Side-chain substitutions in a minibinder against a DUF4783 protein

An exposed set of β-strands bearing both nonpolar and charged side chains poses a mixed chemical problem: a binder must cover the nonpolar surface while compensating the polar groups it takes out of water. The DUF4783 domain-containing protein from Chitinophagaceae presents such a site, addressed here by a helical minibinder of 91 residues. All structures and binding outcomes in this computational study are predicted, not measured.

Target sequence: MKKILLLAGVVLSLLSFRVSGDADSIINALKDGNAEQLSQYFDNILDVKLPEKDEIKNVGKNQAGITLKSFFADNKVKGFELSSQREMGGTMYITGKLQAAAKSYNITLMMKSKADKMAIITVRIN

Starting binder sequence: SMLIEILKKILKILEKILKKLPDSEEVQNFKNELEMFKYNLEDIEEIEKKIEEGDDDDGEELESKYSSKMIQHIFDLIKFIFNLIAYIANQ

Predicted complex (target, then binder):
């Protein structure tokens, strides 16, 4: 009896965390300055805008990950302050300020819910 | 369909209006919301395409999903337009 209740509790905890956790995990990756963790939520292709550069459309997930990792490392991104989070019709955006060594950067993430998982379709840093 | 094309034109007009407003956090939030409307309209257009293809009929379910999403999109868009007008009037 006790072993079954423990197993049920663990399973229910894991199920409860799955859907609402993606947005929280994305915010936590930003707060940790963890571009590699953030890139796990990229869609197969996405749009990327970096400061003082033109937006590049339809960038592959792997290339976008490399690009973002380089930006975070080069600027020593260490934190994130959330400004806004809004969801409408299966689409969500998150905005805030990346806390880097020399300055703060504005970041906007656009994402879609696909099969109960969030997929980032746009990253804009200005 | 004609309705989707009308909605695309409305989104294009709203985009032009937003581009003329002075930059601010509020204007950027309107621009982000408009982009969500564009993405959600693409999803509706994809459902319409599946209905037209007549593929493996869940057709009645797809028609209901299309109608529900389109109605919600239109109501959300009307609300967005009123919020934008109110913002502009308070500037």
């Amino acid at each position: 009896m006790k072993k079954i209740l423990l197993l049920a509790g663990v399973v229910l905890s894991l199920l409860s965390f799955r859907v609402s956790g993606d947005a929280d995990s994305i915010i936590n990756a930003l707060k940790d300055g963890n571009a590699e963790q953030l890139s796990q939520y990229f869609d197969n292709i996405l749009d990327v805008k970096l400061p003082e550069k033109d937006e590049i459309k339809n960038v592959g997930k792997n290339q976008a990950g490399i690009t973002l990792k380089s930006f975070f490392a080069d600027n020593k991104v260490k934190g994130f302050e959330l400004s806004s989070q809004r969801e409408m019709g299966g689409t969500m955006y998150i905005t805030g300020k990346l806390q880097a060594a020399a300055k703060s950067y504005n970041i906007t993430l656009m994402m879609k819910s696909k099969a109960d998982k969030m997929a980032i379709i746009t990253v804009r840093i200005n | 369909s004609m309705l989707i094309e009308i909605l695309k034109k409305i989104l294009k007009i709203l985009e032009k209006i937003l581009k003329k407003l002075p930059d601010s956090e509020e204007v950027q939030n309107f621009k982000n919301e408009l982009e969500m409307f564009k993405y959600n309209l693409e999803d509706i257009e994809e459902i319409e395409k599946k209905i037209e293809e007549g593929d493996d009929d869940d057709g009645e379910e797809l028609e209901s999903k299309y109608s529900s999403k389109m109605i919600q999109h239109i109501f959300d868009l009307i609300k967005f337009i009123f919020n934008l007008i109110a913002y502009i009037a308070n500037q």

Helix 2 of the binder supplies most of the initial interface. Each candidate is made from, and compared with, the best design so far, called the template. Residues belong to the binder unless labelled as the target's.

The first candidate, F37M with D43Y in helix 2, ranks about level with the template. M37 rests against target M88 as F37 does, and M36 gains a contact with target M110, while Y43 gives up the salt bridge to target K112. Either that bridge matters little or the changes offset each other. Neither mutation is kept.

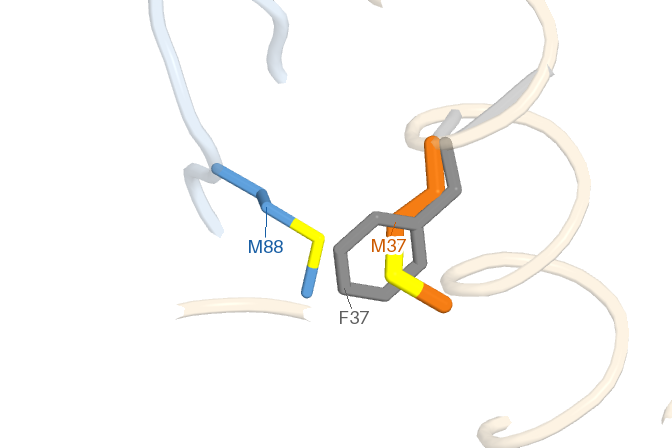
F37M beside target M88, with the old binder overlaid on the new pose (old side chain gray, new orange, target residues blue). Here and below, any dashes link polar atoms that lie close in one sampled model; the text follows the consensus of the predictions, so the two can differ.

Y39I in helix 2 with N83A in helix 3 is superior by the score. I39 loses the tyrosine's hydrogen bond to target T122, but keeps target K112 and I121 and adds target T91. Position 83 has no lasting target contact in either form. A compact, branched side chain may fit better at 39, although alanine could also stabilize helix 3. Both mutations enter the template.

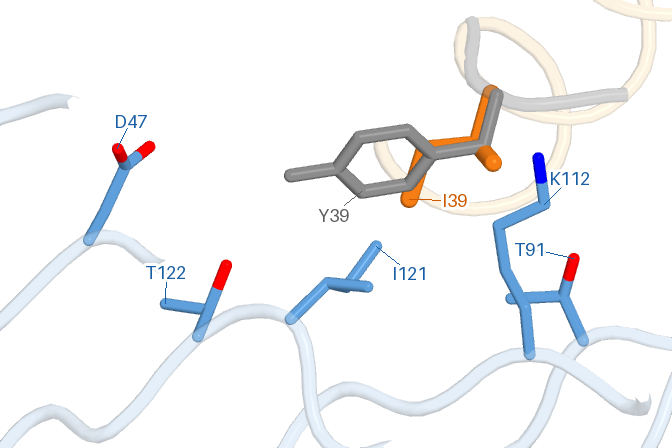
Y39I among target T91, K112, I121 and T122.

The calculation disfavors F37Q with D76N, and the template stands. Both positions, in helices 2 and 3 respectively, still touch target M88. A polar amide at 37 may be a poorer partner for methionine than a nonpolar group, but the lost charge at 76 could also contribute.

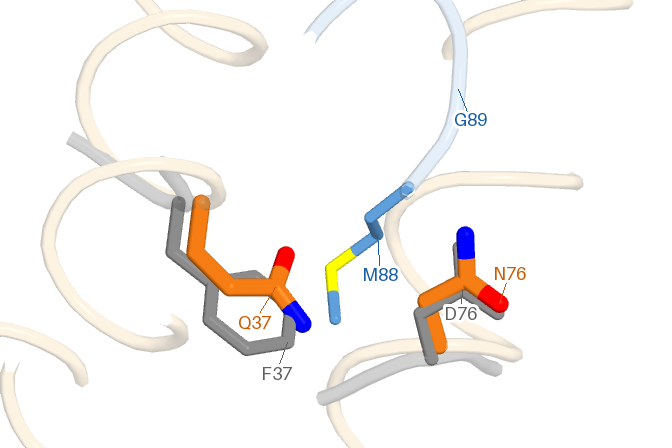
D76N and F37Q near target M88 and G89.

N32Q with N40Y, both in helix 2, ranks far worse and is discarded. No reliable binding mode emerges. In the template, N32 lies on target Y93 and M110, while N40 sits against target loop residue G89 and hydrogen-bonds to target T91 and the backbone of target M88. A bulky tyrosine probably cannot reproduce those bonds.

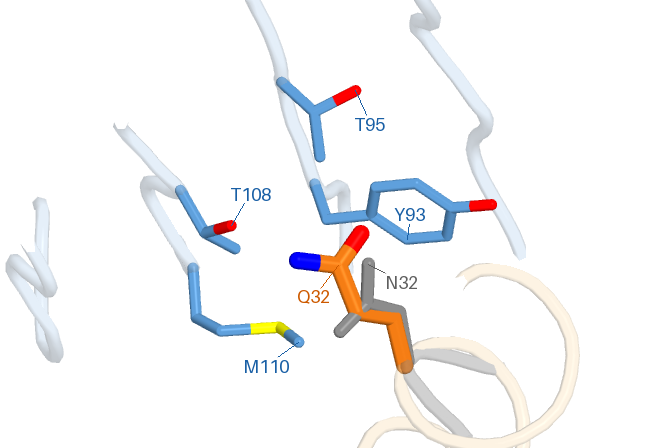
N32Q overlaid on the earlier pose, near target Y93 and M110.

E35L with N40Y is expected to reduce affinity sharply and is dropped. The complex cannot be modelled with confidence. E35 in helix 2 normally touches target M110 and forms a salt bridge with target R124, a bridge leucine cannot make, so this pair puts two polar anchors at risk.

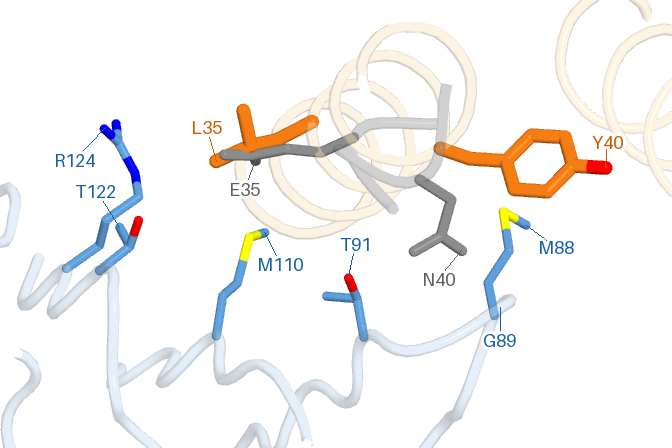
N40Y and E35L with target M88, T91, M110 and R124.

In helix 3, K65I with H73F is inferior by the score and is not retained. Neither position engages the target steadily before or after, so the contacts leave this result unexplained.

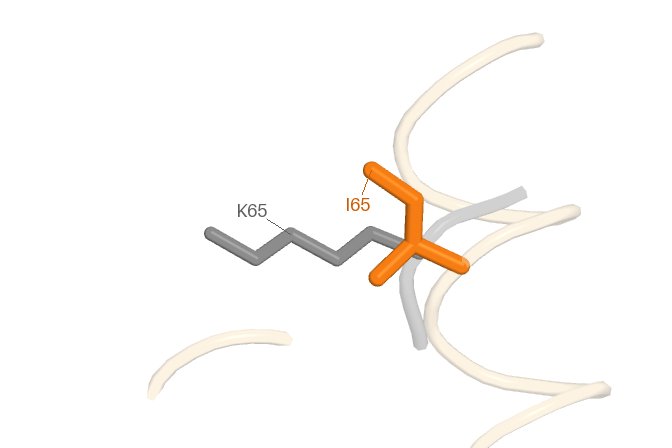
K65I, with no target residue close enough to draw.

N32S with F37M is strongly disfavored and is set aside. The binder's placement becomes uncertain. Since F37M appears in an earlier neutral pair, suspicion falls on serine, which may be too small to cover target Y93 and its neighbors.

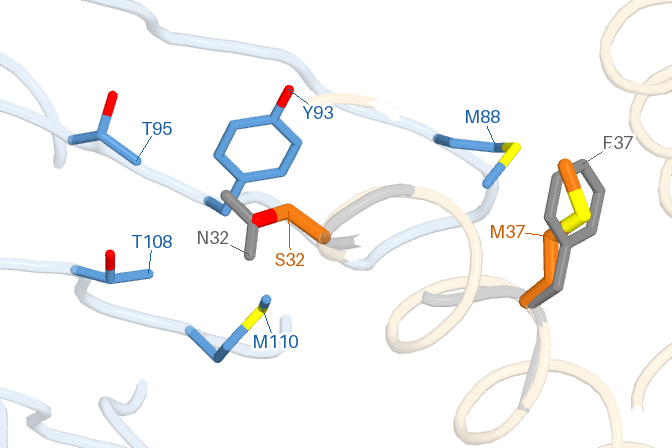
N32S and F37M on the earlier pose, with target M88, Y93 and M110.

Combining N32F and N40V gives a much worse rank, leaving the template unchanged. There is no dependable structure to inspect. Valine cannot make the side-chain hydrogen bonds of N40 to target M88 and T91, and a rigid ring at 32 may crowd target Y93.

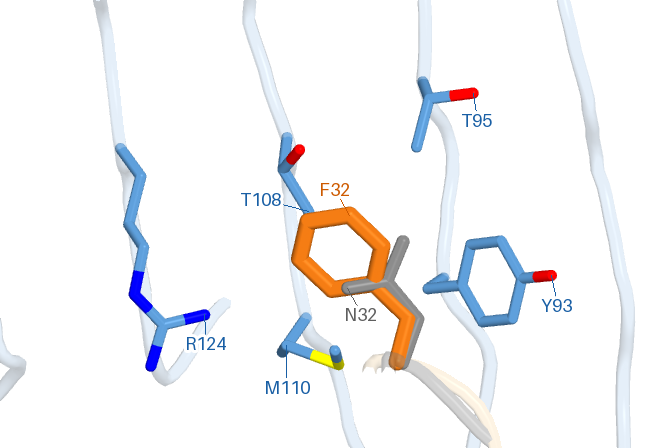
N32F on the earlier pose, near target Y93, T108 and M110.

E25D with N40I is far inferior by the score and is rejected. Its bound arrangement is unresolved. E25 in helix 2 only grazes target S83 and S84 in the template, so loss of the hydrogen-bonding amide at 40 is the likelier cause.

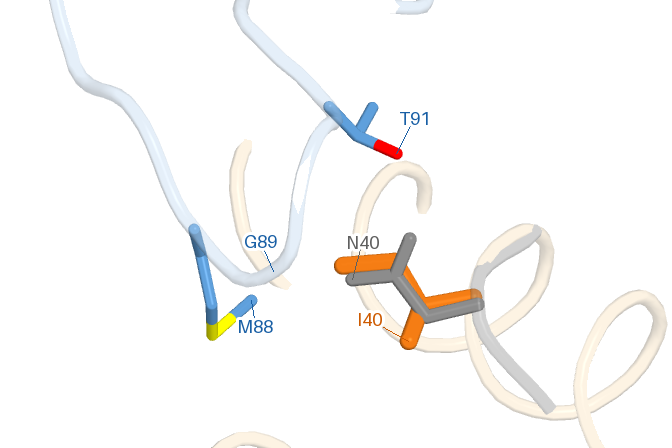
N40I on the earlier pose, beside target M88, G89 and T91.

For E35D with M36Y, the prediction is a large reduction in affinity, and neither is kept. No trustworthy pose results. M36, in helix 2, nestles among target M88, T91, M92 and Y93, where an aromatic ring may not fit. The shorter acid at 35 may also fall short of target R124.

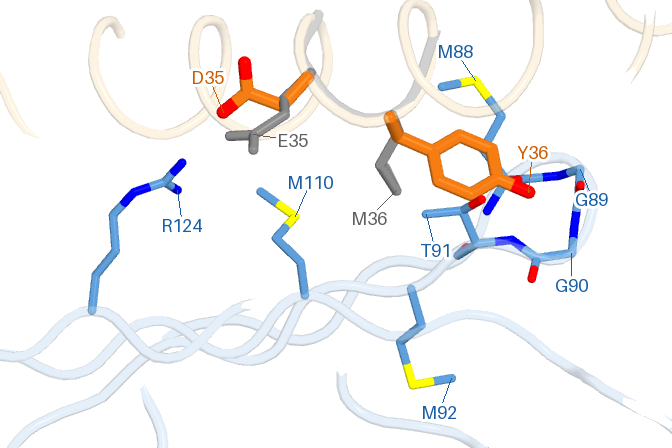
M36Y and E35D on the earlier pose, with target M88, T91, M92 and R124.

N32W with K69H ranks far below the template, which is retained. The calculation cannot place this candidate reliably. K69 in helix 3 merely brushes target G89, so the more plausible difficulty is fitting an indole where N32 meets target Y93 and M110.

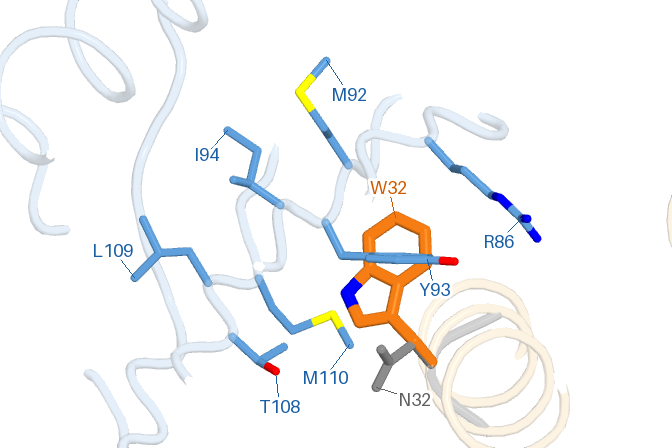
N32W on the earlier pose, near target Y93, T108 and M110.

N32L with E33D, adjacent in helix 2, is strongly favored by the calculation. L32 keeps the contact with target Y93 and exchanges target M110 for T108. D33 preserves the salt bridge to target R86, lies against target R86 and M88, and hydrogen-bonds to target Y93, which E33 simply touches. E35 loses its contact with target M110. Leucine seems to offer nonpolar cover without aromatic bulk, and aspartate a better-placed carboxylate, though their shares cannot be separated. This candidate becomes the template.

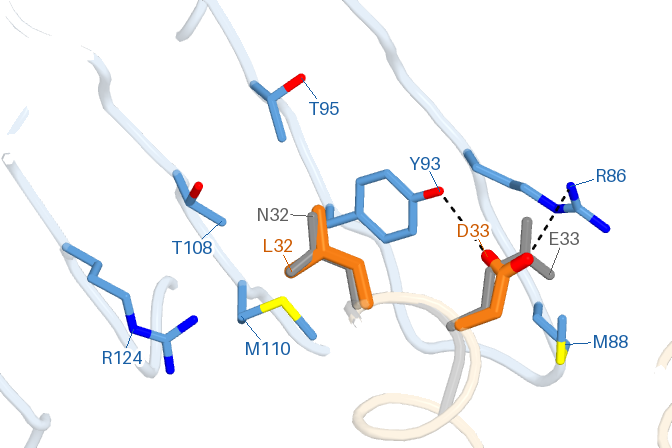
N32L and E33D with target R86, M88, Y93 and T108.

E25D with F37M leaves the rank essentially unchanged and is not adopted. D25 loses a marginal contact with target S83, and M37 stays on target M88. Elsewhere, M36 reaches target E87 and D33 loses its packing against target R86. The result suggests that position 37 accepts either nonpolar residue, and it strengthens the case against N40I in the earlier pairing with E25D.

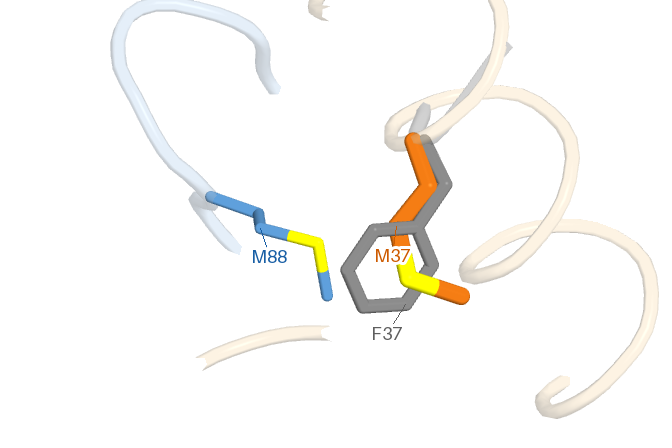
F37M next to target M88.

M36F with D43E is expected to reduce affinity greatly, so the template stays. No convincing complex is found. Glutamate keeps the charge that pairs with target K112, whereas phenylalanine again puts a ring into the space bounded by target M88, T91 and Y93. Crowding at 36 would account for both aromatic candidates, although neither tests it alone.

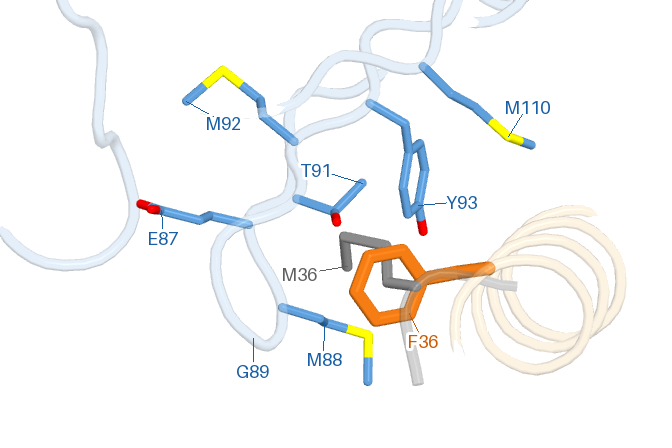
M36F among target M88, T91, M92 and Y93.

The reversions D33E and I39Y rank worse and are not carried forward. E33 holds the salt bridge to target R86 but loses the hydrogen bond to target Y93 and the contact with target M88. Y39 touches target M110, K112 and I121 but leaves target T91. Charge alone appears not to settle the choice at 33, nor bulk at 39.

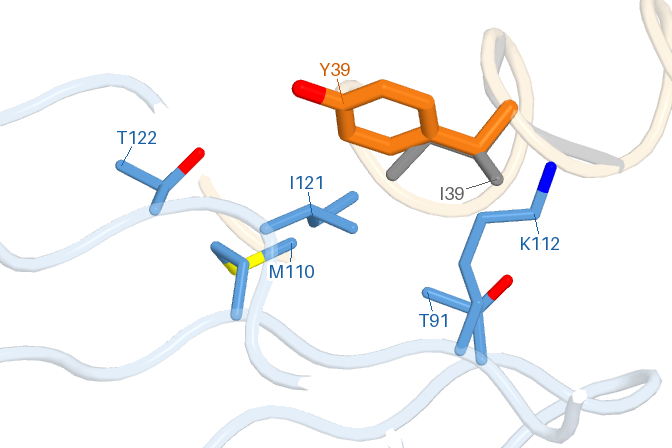
I39Y near target T91, M110, K112 and I121, with the old binder overlaid on the new pose.

N29Y with M36V is expected to enhance affinity. N29 in helix 2 scarcely reaches target S84 and Y93, whereas Y29 lies against both and against target T95, to which it also hydrogen-bonds. V36 retains target M88, T91 and Y93 while releasing target R86 and M92, and D76 loses contact with target M88. The tyrosine plausibly extends the interface while valine preserves its center. Both mutations join the template.

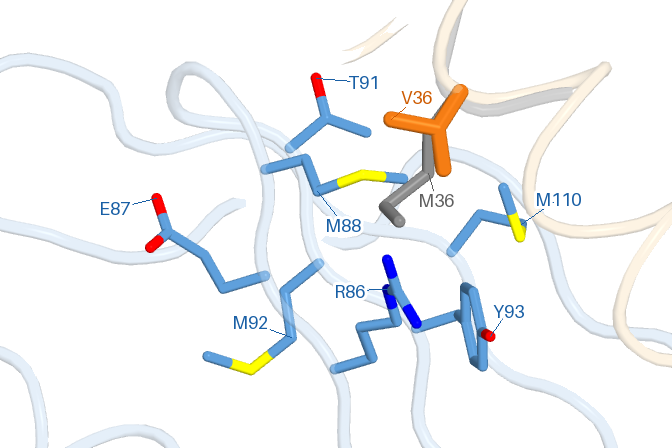
M36V with target R86, M88, T91, M92 and Y93.

Introducing L32N and D33E yields a far inferior score, and the template is kept. The pose is no longer well defined. These reversions remove the leucine lying on target Y93 and T108 and the aspartate bonded to target Y93, which supports the value of that pair in the new background too.

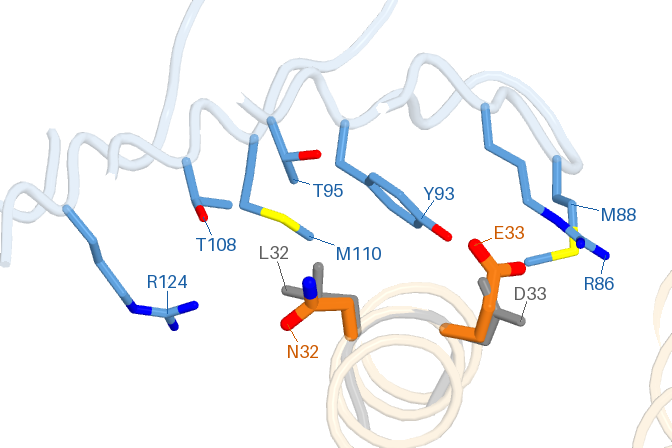
L32N and D33E on the earlier pose, with target R86, Y93 and T108.

Y29H with E35D is disfavored by the calculation and is discarded. H29 hydrogen-bonds to target S84 but lacks the tyrosine's broad packing and its bond to target T95. D35 loses the salt bridge to target R124. Both D35 and I39 gain contact with target M110, apparently without making up the difference.

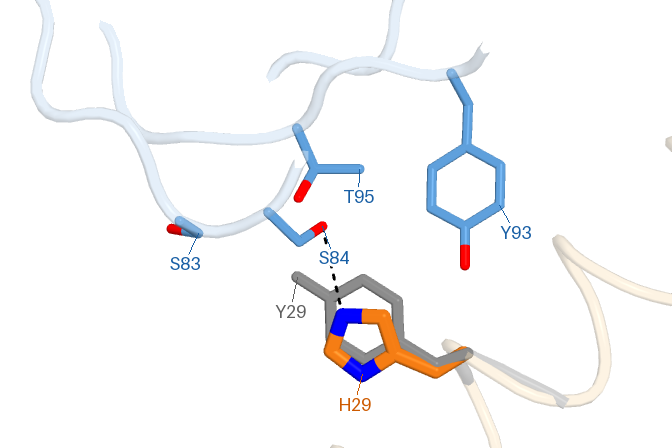
Y29H near target S83, S84, Y93 and T95.

The best design carries N29Y, N32L, E33D, M36V, Y39I and N83A. It ranks far better than the starting binder, and its interface is predicted with confidence.

Final binder sequence: SMLIEILKKILKILEKILKKLPDSEEVQYFKLDLEVFKINLEDIEEIEKKIEEGDDDDGEELESKYSSKMIQHIFDLIKFIFALIAYIANQ

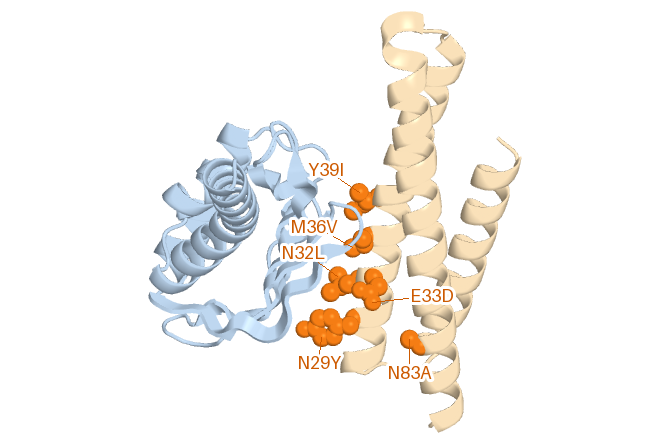
The final complex, with the target pale blue, the binder pale orange and side chains that differ from the start as orange spheres.

For this target, the predictions favor an interface carried by helix 2, with modestly sized aliphatic residues at its center: L32 on target Y93 and T108, V36 among target M88, T91 and Y93, and I39 on target T91 and K112. Phenylalanine or methionine at 37 covers target M88. Around these, the preferred polar groups have a particular reach: Y29 bonds to target T95, D33 to target R86 and Y93, and N40 to target T91 and the target M88 backbone. E35 pairs with target R124, while the bridge from D43 to target K112 appears less important.

Because the mutations come in pairs, preferences at single positions remain inferences. With that limit, the predictions argue against aromatic rings at 32 or 36, polar residues at 32 or 37, a longer acid at 33 or a shorter one at 35, and any exchange of the N40 amide for a nonpolar or aromatic side chain.